User: The target is a bacterial DUF503 domain-containing protein.

Target sequence: MHIAMLTITFSLPGCGSLKEKRQRMGGMHERFGRNPSVAVCESGEHNSHDASEWSFVVVAASRREVESLCSRIEDKIQSTVDARIISVTREFL

Starting nanobody sequence: QVQLVESGGALVQPGGSLRLSCAASGFTTPIGFMRWYRQAPGKEREWVAGMLLRDDDTSYEDSVKGRFTISRDDARNTVYLQMNSLKPEDTAVYYCNVLPNGGYWGQGTQVTVSS

This is the structural model for those sequences.
């Protein structure tokens, strides 16, 4: 069993309110949390409208599977989320 | 180890100008985003301005647009806030903050705008 934590920090240029942030960042739980191998939450910057931090805990039988899941999460975020990625961190547990 | 040091705060008259500095050191991850906050007495800390350092994309809170400008000097690892046409409502302690690792705060620098 292998476990990783993927943490992604975003900036939201031009975002003027927490309501707007939630609209732009909406659907993260639905999009990623339906996979039983992935737990997802906003892990920081909760009260910031100009930034958001999200963490994904990924579990699978092999390290290759964990790495593949992390990469698919990153790719989907980059193509679908209305925010600029500042950093991506993977930590194997 | 990780340090954020704000400086440049002063007492100025309405209509005056100040330039704040934020020196960042000790970060092991490259700083990607720099932002300024301020906190007036009895109020919560509020966002003022931000800069994405990769392409110098900037954004400002509505009440400071056209008066405040973020700039940077990567050679000195320093980010600035130029504040012009200062008003009494700009009186606050000003803090800089960086991402990633947005949990670190400096002591701030006091700006007072008063006749």
């Amino acid at each position: 069993m292998h476990i990783a934590m993927l943490t992604i920090t975003f900036s939201l240029p031009g975002c003027g309110s927490l309501k707007e942030k939630r609209q732009r960042m909406g659907g993260m739980h639905e999009r990623f949390g339906r996979n039983p191998s992935v737990a997802v939450c906003e892990s920081g910057e909760h009260n910031s409208h100009d930034a958001s931090e999200w963490s994904f805990v990924v579990v699978a039988a092999s390290r290759r599977e964990v790495e593949s899941l992390c990469s698919r999460i990153e790719d989907k975020i980059q193509s679908t989320v209305d925010a600029r990625i500042i950093s991506v961190t993977r930590e194997f547990l | 180890q990780v340090q954020l040091v704000e400086s440049g705060g002063a007492l100025v008259q309405p209509g005056g100008s100040l330039r704040l500095s934020c020196a960042a050191s000790g970060f092991t991850t490259p700083i990607g985003f720099m932002r300024w906050y301020r906190q007036a007495p009895g109020k919560e800390r509020e966002w003022v301005a931000g800069m994405l350092l990769r392409d110098d994309d900037t954004s400002y809170e509505d009440s400071v647009k056209g008066r405040f400008t973020i700039s940077r000097d990567d050679a000195r690892n320093t980010v600035y806030l130029q504040m012009n046409s200062l008003k009494p409502e700009d009186t606050a302690v000003y803090y800089c903050n960086v991402l990633p690792n947005g949990g670190y705060w400096g002591q701030g620098t006091q700006v007072t705008v008063s006749s």

Model: All structures and effects on binding described here are computed by a model, not measured.

User: The first candidate is G32Y in the nanobody's CDR1, numbering sequentially along the chain. G32 only grazes target I86. What happens?

Model: Predicted affinity falls. The variant cannot be placed on the target with confidence, so a lack of room for the tyrosine ring is only a possible explanation.

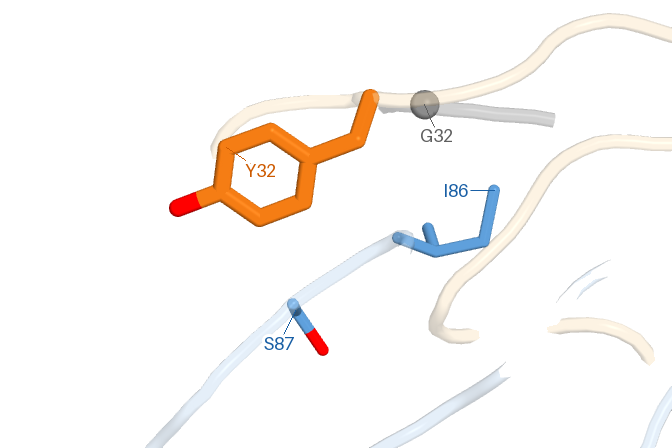
G32Y beside target I86 and S87, with the old side chain gray, the new one orange and target residues blue. These views use one predicted model apiece and draw its polar contacts as dashes; the description keeps to bonds found in a majority of the models.

User: R35, in CDR1, forms salt bridges with target E45 and D50. What does R35L do?

Model: It is predicted to weaken binding, and no reliable pose emerges. Leucine has no charge to pair with those carboxylates, which probably accounts for the loss.

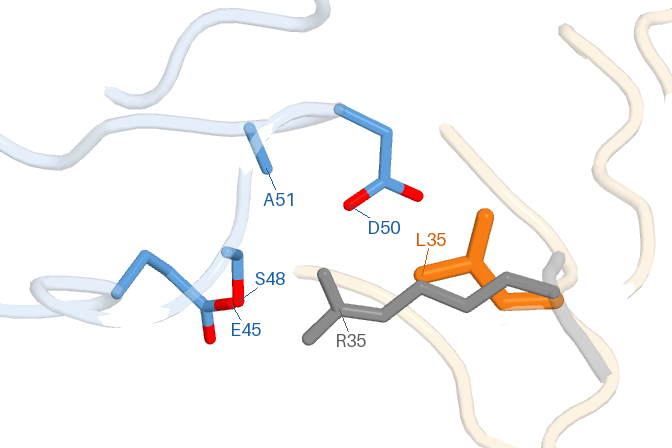
R35L laid onto the earlier design's pose, near target E45 and D50.

User: L52, in CDR2, rests against target R84. How does L52Y fare?

Model: This mutation is predicted to be damaging. The binding geometry becomes uncertain; tyrosine can stack against arginine, but its ring may be too bulky here.

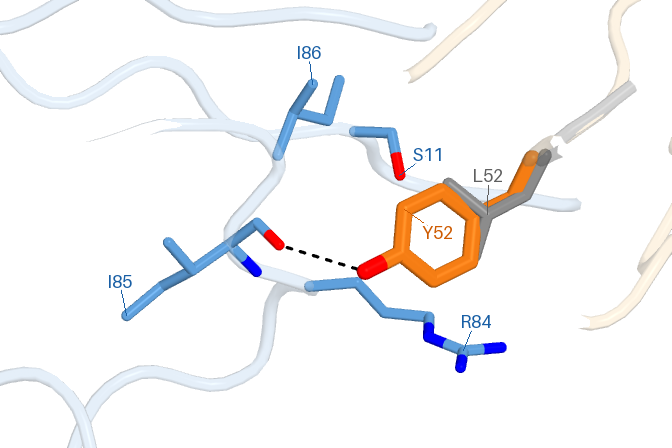
L52Y with target S11, R84, I85 and I86.

User: R54, also in CDR2, sits near the like charge of target R84. What about R54F?

Model: Predicted affinity falls, and the model finds no convincing arrangement. Removing a repulsion might have helped, so the starting contacts don't explain this result.

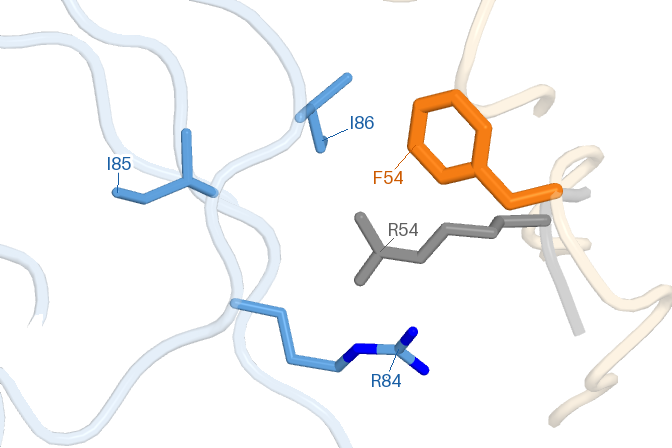
R54F near target R84, I85 and I86.

User: What if R35, the partner of target E45 and D50, is trimmed with R35A?

Model: That is predicted to impair binding, leaving no dependable pose. A small neutral side chain fails as leucine does, which points to the missing salt bridges.

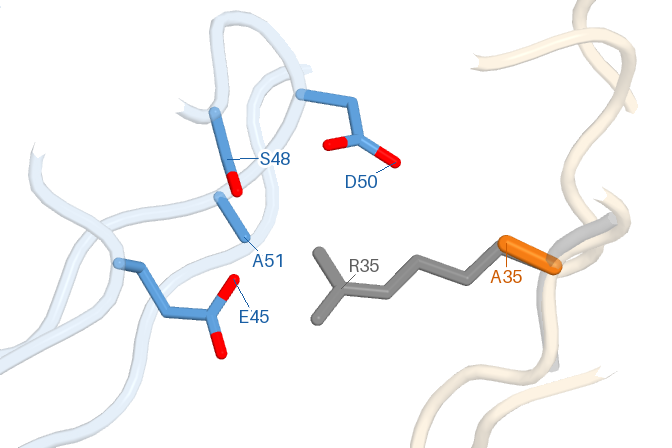
R35A superimposed on the earlier design's pose, with target E45 and D50.

User: R35K keeps a positive charge facing those same two acids. What is the result?

Model: It too is predicted to weaken binding, with no clear placement. Charge alone seems insufficient: arginine's longer reach and broad guanidinium group may let it engage both acids. The starting sequence remains the best design so far.

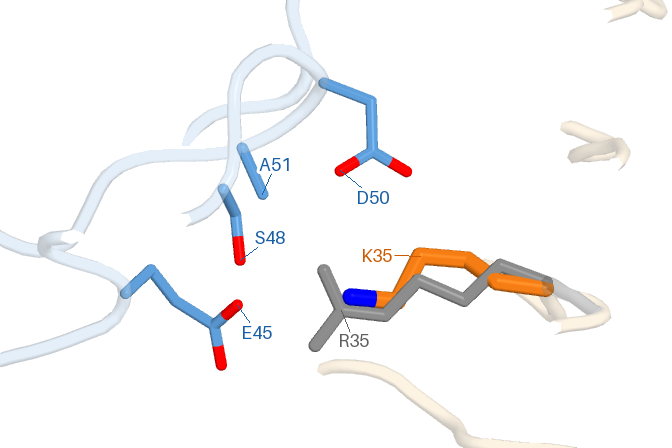
R35K overlaid on the earlier design's pose, beside target E45 and D50.

User: F33, in CDR1, lies against target S11 and I86. How does F33L compare?

Model: Predicted affinity rises, and F33L is carried forward. L33 keeps the contact with I86, though not with S11 in this candidate. A smaller aliphatic side chain may fit against the target's isoleucine more comfortably than a rigid ring.

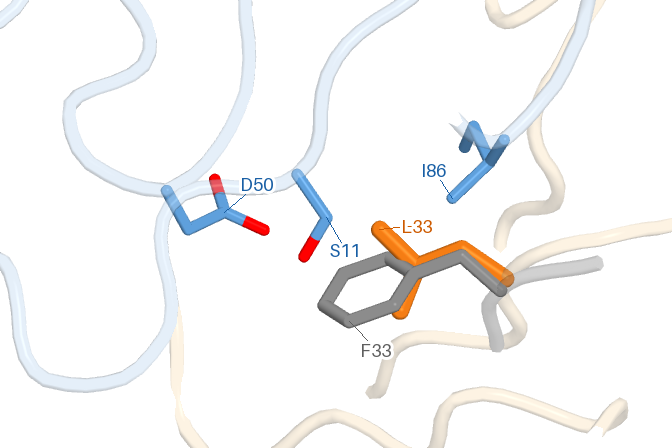
F33L with target S11, D50 and I86.

User: On that background, L52D replaces the leucine touching target R84 with an acid. What follows?

Model: Predicted affinity falls sharply. A salt bridge looks possible on paper, but no trustworthy complex emerges. The position probably needs nonpolar packing, and partly burying a carboxylate is costly.

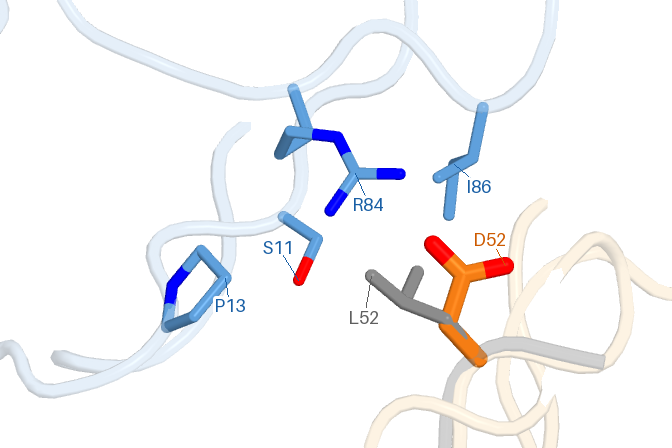
L52D laid onto the earlier design's pose, among target S11, P13, R84 and I86.

User: P100, in CDR3, contacts target S87. What does P100R do?

Model: It is predicted to impair binding. R100 makes a backbone hydrogen bond with S87, but that apparently does not compensate for losing proline's packing or its stiffening of the loop.

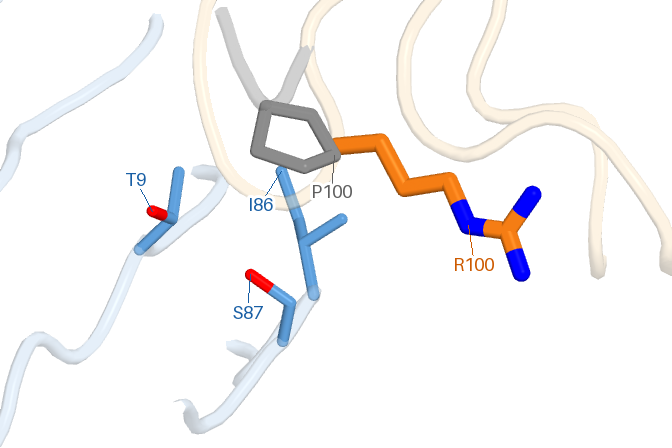
P100R near target T9, I86 and S87.

User: Its neighbour L99 nestles against target T9, E45 and I86. How about L99H?

Model: The mutation is predicted to be severely damaging, and the nanobody's placement becomes unreliable. A flat, polar imidazole is probably a poor substitute for leucine against I86 and the methyl group of T9.

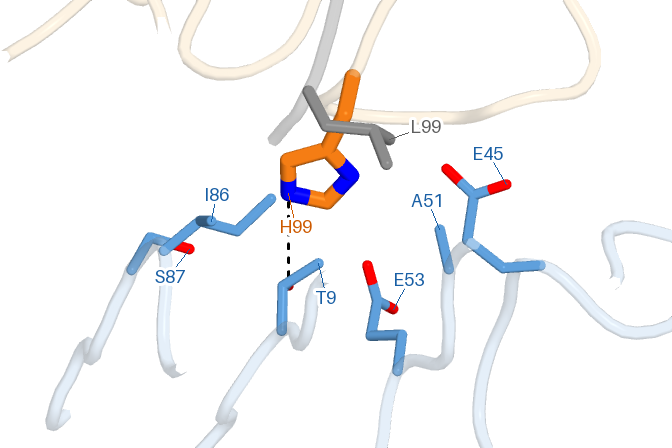
L99H with target residues including T9, E45 and I86.

User: D57, in CDR2, makes a salt bridge with target R84. What happens with D57T?

Model: It is predicted to strengthen binding, and joins F33L in the best design so far. T57 gives up the salt bridge and settles against target P13. Threonine's methyl group plausibly suits the proline ring, and a second acid may be dispensable when binder D55 can pair with R84.

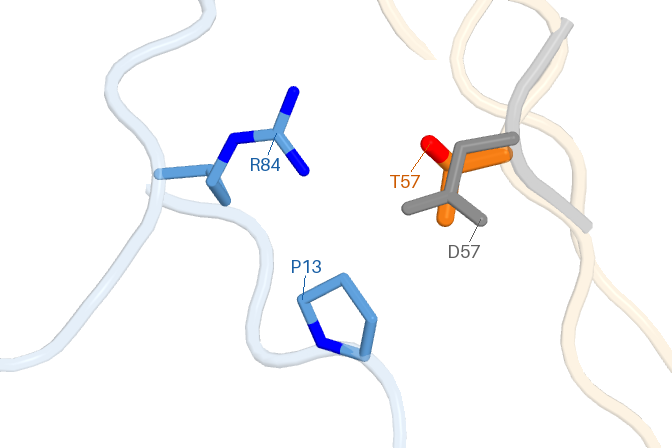
D57T with target P13 and R84.

User: Nearby in CDR2, S59 only brushes target P13 and G14. What is the effect of S59T?

Model: It is predicted to be tolerated, with essentially no change, and is not kept. T59 now touches P13 while binder T57 loses that contact, so the two effects may cancel.

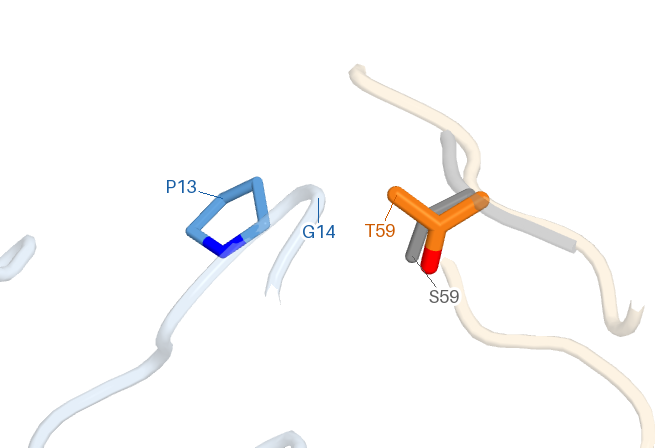
S59T beside target P13 and G14.

User: With T57 in place, binder L52 touches target S11 as well as R84. How does L52D fare in this setting?

Model: Again it is predicted to weaken binding greatly, with no well-defined pose. Since binder D57 is gone, repulsion from that acid is unlikely to be the main problem. Lost nonpolar packing fits both results better.

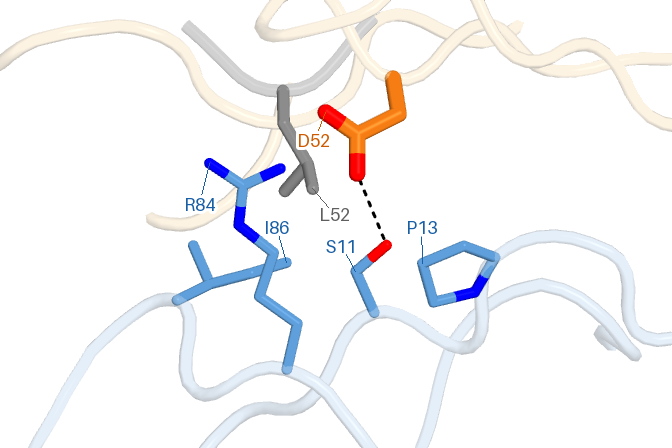
L52D among target S11, P13, R84 and I86.

User: And P100R on this background, where the proline still meets target S87?

Model: Predicted affinity falls here too. R100 now makes a backbone hydrogen bond with target T9, and binder L52 loses contact with target S11. That hints that proline helps seat the nanobody beyond its own loop.

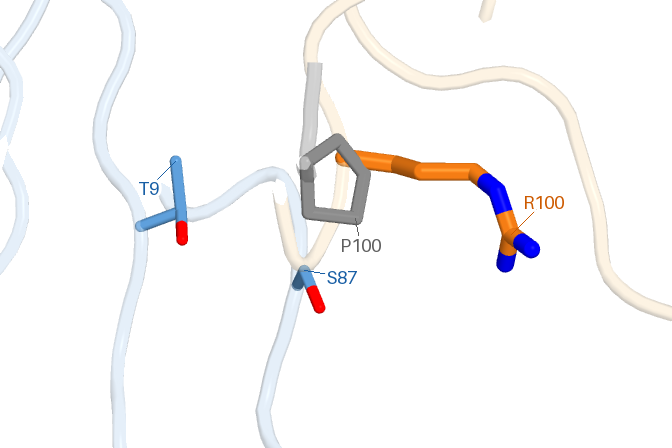
P100R with target T9 and S87.

User: L52I swaps the leucine lying against target S11 and R84 for its isomer. What does that give?

Model: It is predicted to be advantageous, so the best design so far now carries F33L, L52I and D57T. I52 keeps both contacts and also reaches target I86. Elsewhere, binder R54 gains a hydrogen bond to the backbone of target I85, and binder S59 closes against target P13. Branching nearer the backbone may settle CDR2 more snugly while preserving the aliphatic character that tyrosine and aspartate lack.

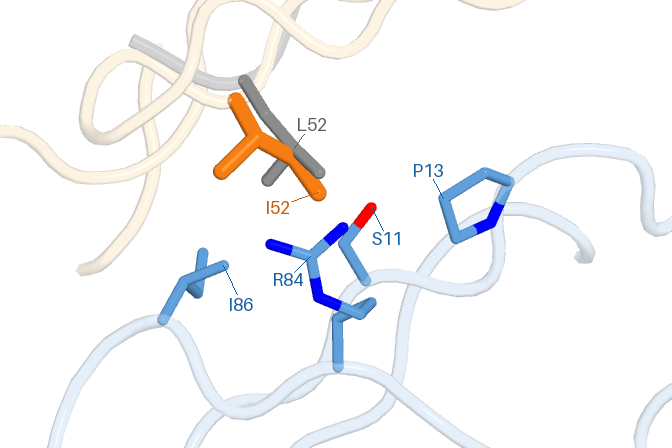
L52I with target S11, P13, R84 and I86.

User: Binder G32 still makes only glancing contact with target I86. What about G32L?

Model: Predicted affinity falls steeply. L32 touches target I86 and S87, but binder L33, L99 and P100 lose their contacts with target S11, T9 and S87, respectively. The added bulk seems to displace its neighbours, which would also fit the G32Y result.

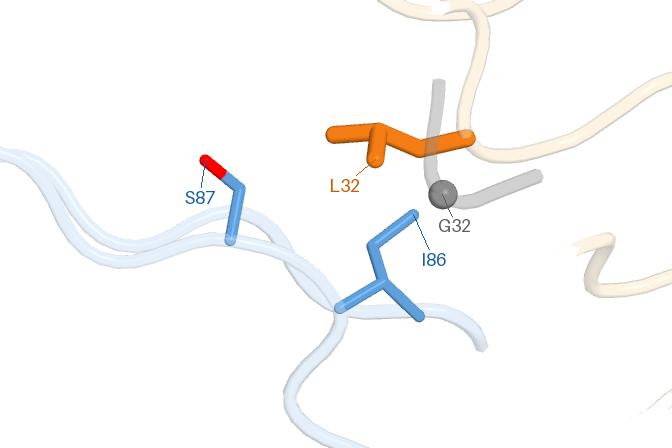
G32L beside target I86 and S87.

User: In the best design so far, L99 sits against target T9 and E45. How does L99I do?

Model: It is predicted to impair binding severely, so leucine stays. I99 keeps those contacts and adds target I86, but binder T57 loses a hydrogen bond it has by now made with target R84, and binder S59 parts from target P13. The altered branching may shift the nanobody at CDR2's expense.

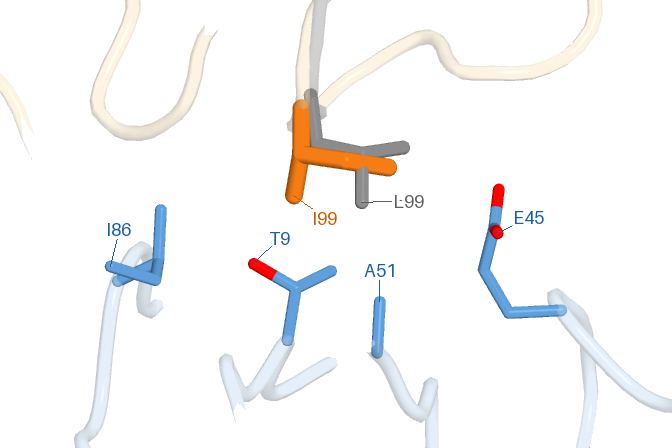
L99I with target T9, E45, A51 and I86.

User: Which design is best overall?

Model: The one combining F33L, L52I and D57T. Together these mutations are predicted to improve binding greatly over the start, and the interface is modelled with confidence.

Final sequence: QVQLVESGGALVQPGGSLRLSCAASGFTTPIGLMRWYRQAPGKEREWVAGMILRDDTTSYEDSVKGRFTISRDDARNTVYLQMNSLKPEDTAVYYCNVLPNGGYWGQGTQVTVSS

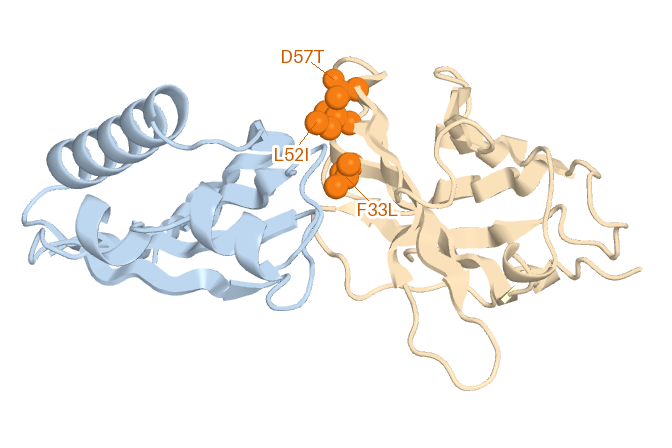
The whole final complex, with the target pale blue, the binder pale orange and the side chains changed by F33L, L52I and D57T as orange spheres.

User: What does this target want from a binder?

Model: The predictions favor medium-sized aliphatic side chains against the target's strands: binder L33 on S11 and I86, I52 on S11, R84 and I86, and L99 on T9 and E45. Shape matters, since isoleucine is preferred at 52 and leucine at 99.

They also favor polar anchors around that packing. Binder R35 bridges target E45 and D50, and binder R54 bonds to the backbone of target I85. Binder D55 pairs with target R84, and framework W47 lies against target H49 and D50 with a hydrogen bond to the latter, though no candidate tests these two binder positions. Small polar T57 and S59 cover target P13, with T57 also bonding to R84, while binder P100 meets target S87.

The predictions disfavor bulk at binder position 32, an acid or tyrosine at 52, phenylalanine at 54, histidine or isoleucine at 99, arginine at 100, and replacing R35, even with lysine. They also argue against gaining a local contact at the cost of several elsewhere in the interface.